User: The target is Glutaredoxin domain-containing protein.

Target sequence: MTNVATVYSTTTCPYCTMMKNYLTEQNIEFEEVLLTTEEEKKKLVEETGQMGVPQTKLNGKWILGFNPEAVQEALKG

Starting binder: SKSPREELRAITADVYRLLREKSELQRRRLIRIVRRIMRRPLSSREIFALVRRNAHKIDAEVRNHIYWFWYIMKLVLKEEAQ

Computed backbone of the complex, before any changes:
């Protein structure tokens, strides 16, 4: 076990749910950071340059939205 | 928790939204790819290649939706085969 993802999400987010399901299916451990304030959302945008959720950090790489190919590429790193 | 069929229904409603909101080029690509997925289950290698070939003609939202549709269809077909 060497990979722990961080999934930035909101409470009503179908793509976030799907990303978490995918990570679970792939046996990728993750923690979830639930964005509940506008300040938290702004901080994420400042770091990644992107709006919206999910944003997933895995092996130092940012994965935007639901993108299984990007997850698999990050695992190679 | 939602069943794969319930999630398929939700994503289908989102397809109608995308068809209304996106350019004609992206709409045509989305329809073509969805029909390809519906013909038979695609492996990860197959869907990654299909999306990659179309990446210059679709935006990130359409790409994410294609992956969502593919993943849910895979789960629905697996569940119904049991």
């Amino acid at each position: 076990m060497t990979n722990v993802a961080t999934v930035y999400s909101t409470t009503t987010c179908p793509y976030c749910t799907m990303m978490k399901n995918y990570l679970t299916e792939q046996n990728i451990e993750f923690e979830e950071v639930l964005l509940t304030t506008e300040e938290e959302k702004k901080k994420l945008v400042e770091e990644t340059g992107q709006m919206g959720v999910p944003q997933t950090k895995l092996n130092g790489k940012w994965i935007l939205g639901f993108n299984p190919e990007a997850v698999q590429e990050a695992l190679k790193g | 928790s939602k069943s794969p069929r319930e999630e398929l229904r939700a994503i289908t409603a989102d397809v109608y939204r995308l068809l209304r909101e996106k350019s004609e080029l992206q709409r045509r690509r989305l329809i073509r790819i969805v029909r390809r997925i519906m013909r038979r289950p695609l492996s990860s290698r197959e869907i990654f290649a299909l999306v990659r070939r179309n990446a210059h003609k679709i935006d990130a939202e359409v790409r994410n939706h294609i992956y969502w549709f593919w993943y849910i269809m895979k789960l629905v077909l697996k569940e119904e085969a049991q």

Model: Every structure and outcome here is a model's prediction, with nothing measured in a lab.

User: What happens when the binder's Phe48 goes to Ala and Tyr67 to Glu?

Model: The design is far less likely to bind, by the model. In the starting design, our reference, both rings lie against the target's Pro68, and Tyr67 hydrogen-bonds to target Glu69. The variant has no reliable placement, plausibly because it removes both rings and brings a negative charge near that glutamate.

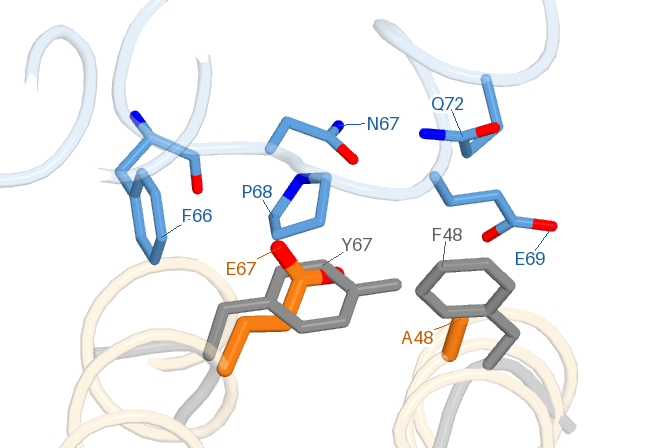
Phe48 to Ala and Tyr67 to Glu on the reference pose, with old side chains gray, new ones orange, and target Phe66, Asn67, Pro68, Glu69 and Gln72 blue. Dashes in these pictures mark polar contacts in a single prediction; the text goes by what most predictions agree on, which may be fewer bonds.

User: And Phe48 to His with Arg52 to His?

Model: By the model, binding is far less likely. On the binder's third helix, Phe48 covers target Pro68, Glu69 and Gln72, while Arg52 forms a salt bridge with that glutamate. Histidine, polar and mostly uncharged, may replace neither role, though the variant's pose is too uncertain to tell.

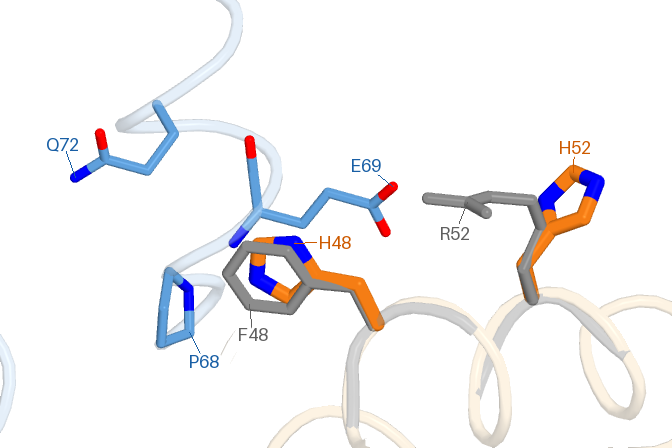
Phe48 to His and Arg52 to His, overlaid on the reference pose beside target Pro68, Glu69 and Gln72.

User: What about Phe48 to Leu with Arg63 to Asn?

Model: This too is far less likely to bind, and the model cannot place it with confidence. Binder Arg63 only grazes target Leu64 and Asn67. Every step so far removes Phe48, suggesting that its broad ring matters, but none changes it alone.

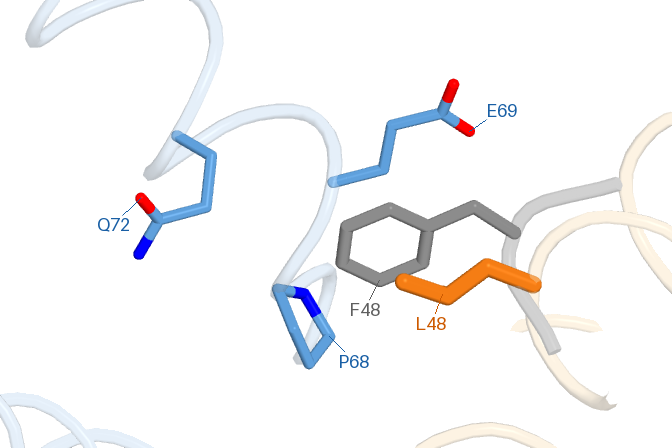
Phe48 to Leu, overlaid on the reference pose near target Pro68, Glu69 and Gln72.

User: How do Lys2 to Tyr and Trp68 to Ala fare?

Model: The model finds this design far more likely to bind, and it becomes the reference. Trp68 lies against target Pro14, Tyr15 and Met18, and alanine keeps the last two. On the binder's first helix, Ile11 now meets target Tyr15 and Met18, and Asp14 hydrogen-bonds to that tyrosine. The bulky tryptophan may have held this helix away. Binder position 2 has no lasting contact either way, though the swaps are not tested separately.

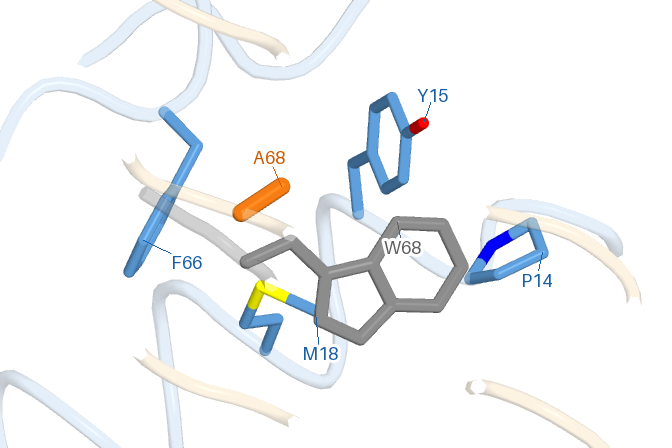
Trp68 to Ala, with target Pro14, Tyr15, Met18 and Phe66.

User: What follows from Arg52 to Tyr and Asn64 to Phe?

Model: Binding becomes far less likely, by the model. Tyr52 loses the salt bridge to target Glu69. Phe64 rests on target Gly65, but its ring cannot make asparagine's hydrogen bond to the backbone of target Leu64. The added packing apparently does not repay the lost polar links.

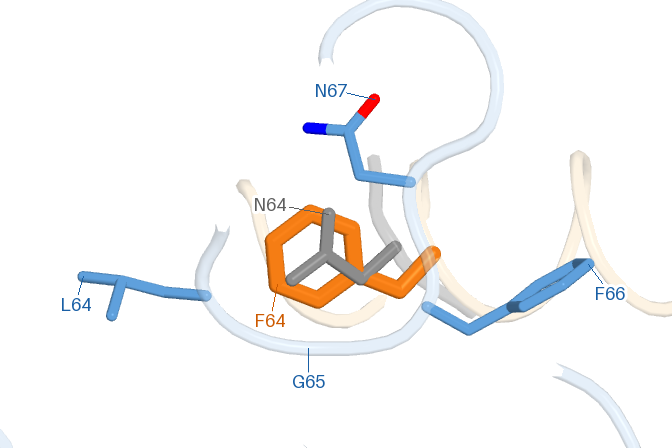
Asn64 to Phe, with target Leu64, Gly65, Phe66 and Asn67.

User: And Tyr67 to Thr with Tyr71 to Trp?

Model: That variant is far less likely to bind, by the model, and its pose is unreliable. In the reference, both tyrosines on the binder's fourth helix touch target Phe66, with Tyr67 hydrogen-bonding to target Glu69 and Tyr71 to target Glu25. Each pairs a ring with a distant hydroxyl, which neither replacement reproduces.

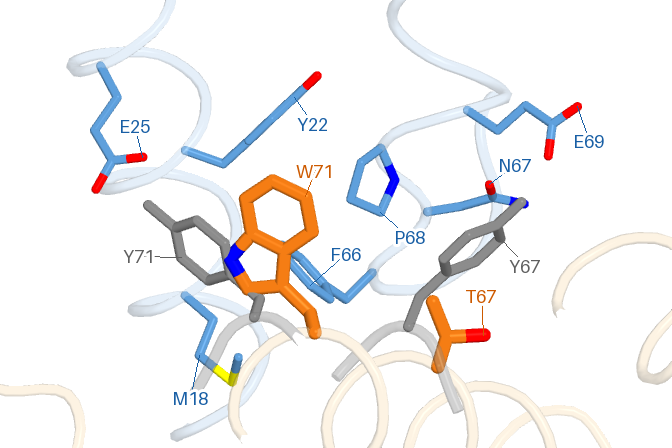
Tyr67 to Thr and Tyr71 to Trp, among target residues including Tyr22, Glu25, Phe66 and Glu69.

User: Suppose Tyr71 to Trp comes with Phe48 to Ile?

Model: The model again makes binding far less likely. Trp71 spreads over the target helix from Met18 to Glu25, but loses the hydrogen bonds to target Glu25 and the Tyr22 backbone. Ile48 keeps target Pro68 and Glu69 without reaching Gln72. Either loss could contribute.

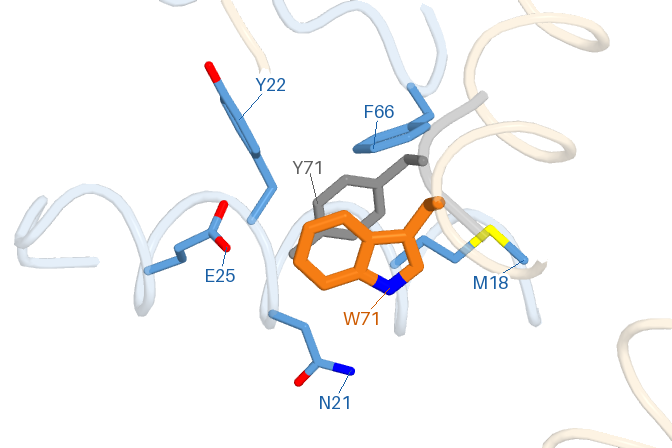
Tyr71 to Trp, with target Met18, Asn21, Tyr22, Glu25 and Phe66.

User: What do Asn64 to Thr and Tyr67 to Leu do?

Model: They leave the design far less likely to bind, by the model. Tyr67 spans the target from Phe66 to Glu69, whereas leucine meets only Pro68 there and has no hydroxyl to offer. Thr64 touches target Phe66 but gives up the backbone bond to target Leu64. This stretch seems to need hydrogen bonds as well as packing.

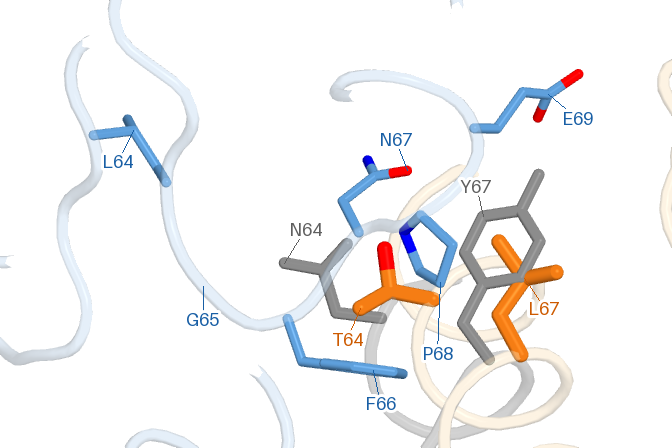
Asn64 to Thr and Tyr67 to Leu, along target Leu64 through Glu69.

User: How about Arg52 to Lys and Tyr71 to Phe?

Model: By the model, this design is less likely to bind. The shorter lysine keeps the charge but makes no steady link to target Glu69. Phe71 still sits against target Met18, Tyr22 and Phe66, yet without the hydroxyl its hydrogen bonds vanish. Reach and polar tips may matter even in conservative swaps.

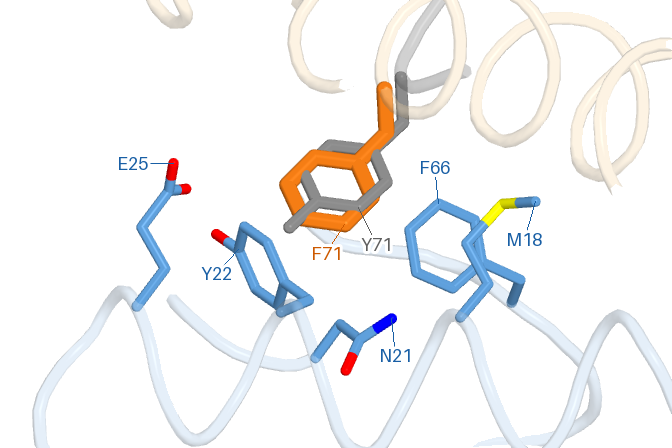
Tyr71 to Phe, with target Met18, Asn21, Tyr22, Glu25 and Phe66.

User: And Arg52 to Asn with Asn64 to Phe?

Model: Binding is less likely, by the model. Phe64 again forfeits the backbone bond to target Leu64, while Asn52 replaces the salt bridge to target Glu69 with a hydrogen bond. The earlier Phe64 variant differs only in having Tyr52 and falls further, so keeping a polar link to that glutamate probably softens the loss.

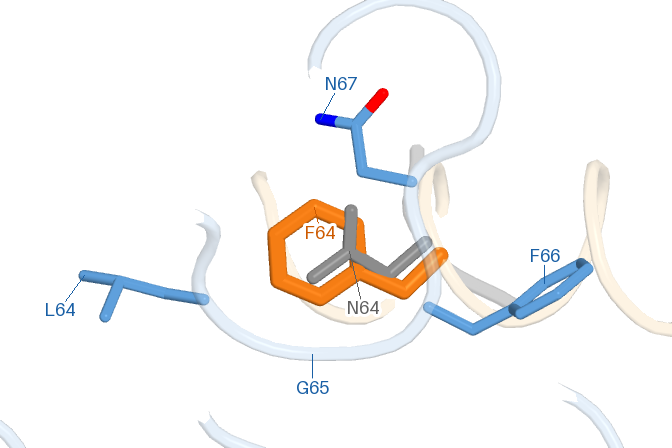
Asn64 to Phe, beside target Leu64 through Asn67.

User: What comes of Glu7 to Leu and Ile11 to Ala?

Model: This design is more likely to bind, by the model, and both swaps enter the reference. Glu7 only brushes target Pro14 and Met18, while leucine settles against both and Thr17, plausibly suiting this largely nonpolar patch. Ala11 eases off target Tyr15 and Met18. Binder Ala10 now meets target Pro14, and binder Tyr2 hydrogen-bonds to the backbone of target Cys13. The credit belongs to the pair.

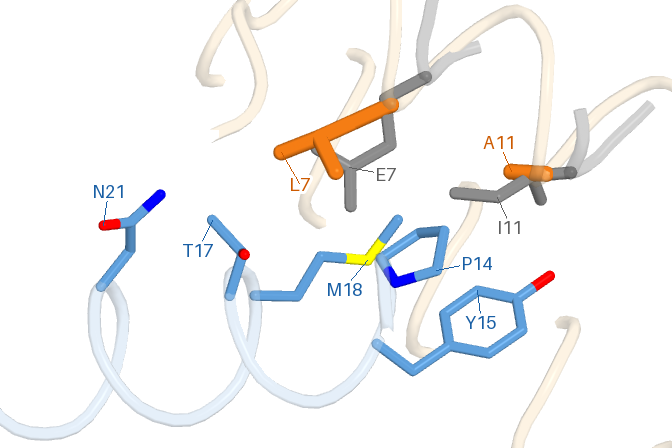
Glu7 to Leu and Ile11 to Ala, with target Pro14, Tyr15, Thr17, Met18 and Asn21.

User: Then Ala11 to Val and His65 to Phe?

Model: The model finds binding about as likely, so the reference stays. Val11 makes firmer contact with target Tyr15, while Phe65 loses most of histidine's contact with it. The two effects may cancel, or both may be small.

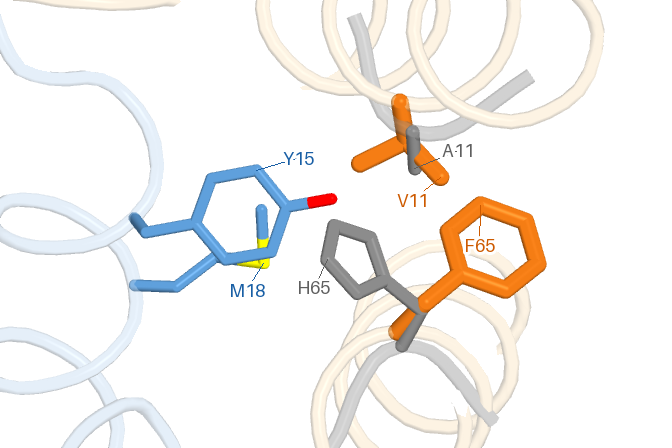
Ala11 to Val and His65 to Phe, with target Tyr15 and Met18.

User: What about Arg52 to Val and Tyr71 to Thr?

Model: That pair makes binding far less likely, by the model. Val52 is uncharged and hardly reaches target Glu69. Thr71 touches target Met18 and Phe66 but loses the hydrogen bonds to target Glu25 and the backbone of Asn21 and Tyr22. Its hydroxyl probably sits on too short a side chain.

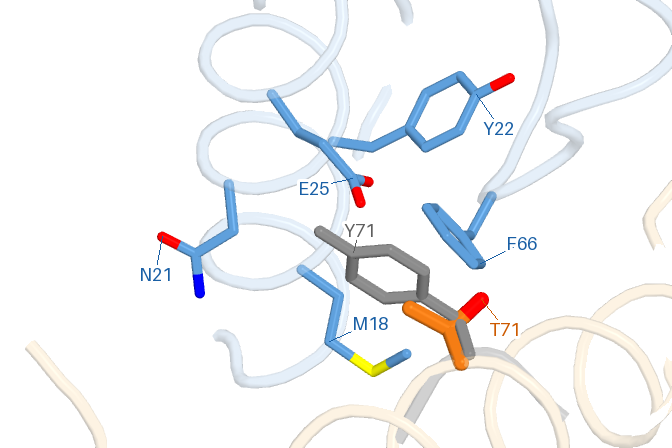
Tyr71 to Thr, with target Met18, Asn21, Tyr22, Glu25 and Phe66.

User: And Thr12 to Ile with His65 to Phe?

Model: By the model, the chance of binding is about unchanged, and neither swap is kept. Binder position 12 makes no lasting contact, and Phe65 again only skims target Tyr15. Histidine's packing there looks dispensable.

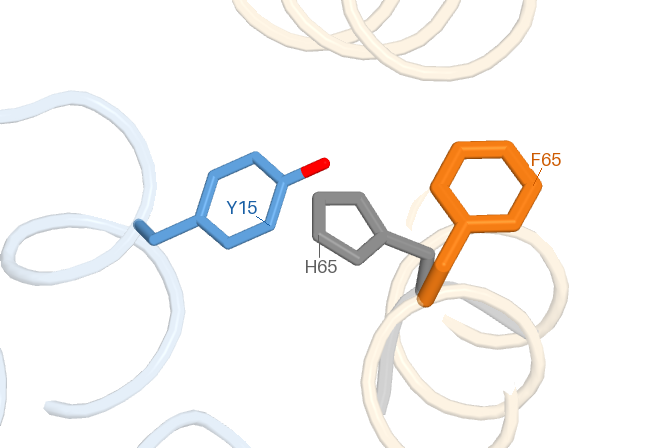
His65 to Phe, beside target Tyr15.

User: How do Glu21 to Ile and Arg40 to Asn fare?

Model: The design is about as likely to bind, by the model, and the reference stands. Neither binder position engages the target before or after, which probably explains why removing these charges matters little.

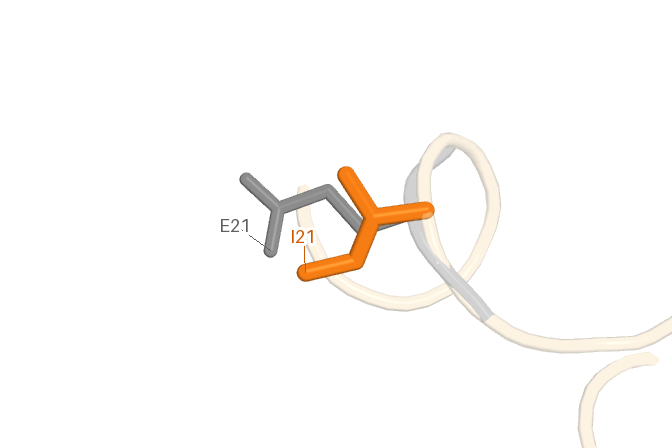
Glu21 to Ile, with no target residue near enough to draw.

User: What about Tyr2 to Pro and His65 to Met?

Model: Binding is about equally likely in the model, so neither carries forward. Pro2 keeps target Thr17 but loses target Pro14 and Cys13, including the backbone bond, which thus seems optional. Met65 takes over histidine's contact with target Tyr15.

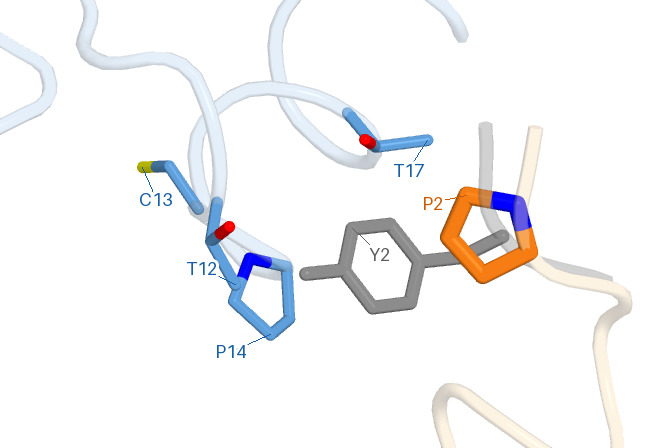
Tyr2 to Pro, with target Thr12, Cys13, Pro14 and Thr17.

User: And Ala10 to Trp with Ile72 to Leu?

Model: The model rates this design less likely to bind. Trp10 still meets target Pro14, and Leu72 still meets target Met18. Binder Tyr2 loses target Cys13, but the previous step tolerates that, so the contacts do not explain the drop.

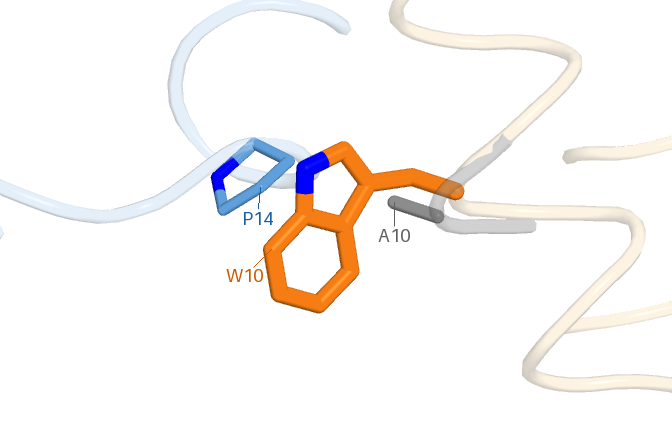
Ala10 to Trp, beside target Pro14.

User: What do Ile72 to Ala and Leu77 to Arg do?

Model: They make the design more likely to bind, by the model, and it becomes the reference. Ala72 only grazes target Met18, where isoleucine presses against it, and binder position 77 has no steady contact either way. No new contact explains the gain. Less crowding or a more polar surface might contribute.

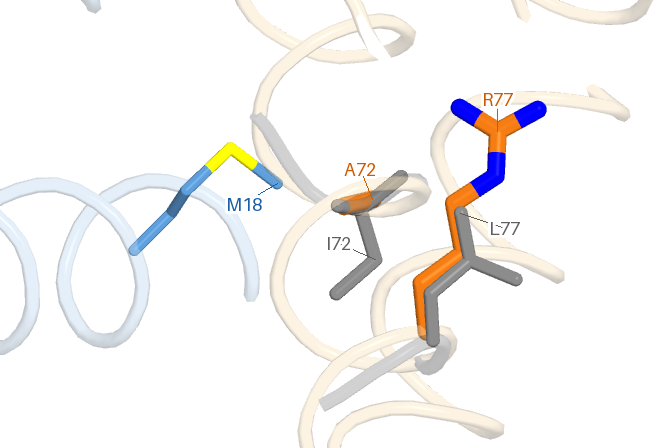
Ile72 to Ala and Leu77 to Arg, with target Met18.

User: Which design is best overall?

Model: It carries Lys2 to Tyr, Glu7 to Leu, Ile11 to Ala, Trp68 to Ala, Ile72 to Ala and Leu77 to Arg. By the model, it is far more likely to bind than the start, with a confidently predicted interface.

Its sequence: SYSPRELLRAATADVYRLLREKSELQRRRLIRIVRRIMRRPLSSREIFALVRRNAHKIDAEVRNHIYAFWYAMKLVRKEEAQ

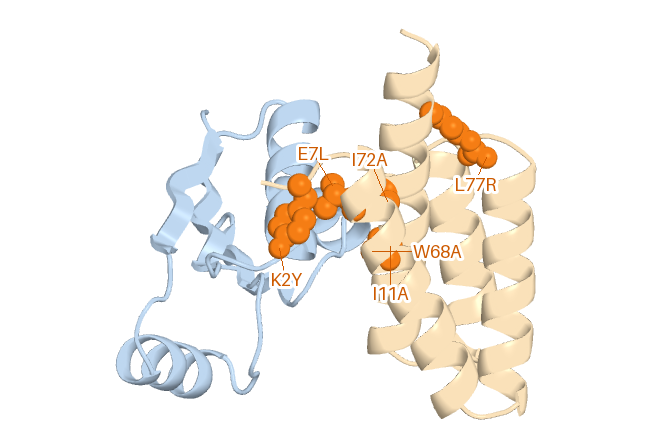
The final complex, with the target pale blue, the binder pale orange and side chains that differ from the start as orange spheres.

User: So what does this target want from a binder?

Model: The predictions favor aromatic rings at binder Phe48 and Tyr67 around target Pro68, with binder Arg52 and the Tyr67 hydroxyl engaging target Glu69. They favor Tyr71 for packing on target Tyr22 and Phe66 while hydrogen-bonding to target Glu25, and Asn64 for bonding to the target's Leu64 backbone. Around target Pro14, Tyr15 and Met18, they prefer a nonpolar leucine at binder position 7 and small side chains at 10, 11, 68 and 72. Binder positions 2 and 65 tolerate some variety.

Because the swaps come in pairs, these preferences remain inferences. The predictions argue against removing the key rings, trading the polar links of binder positions 52, 64, 67 and 71 for packing alone, and crowding target Pro14 and Met18 with tryptophan.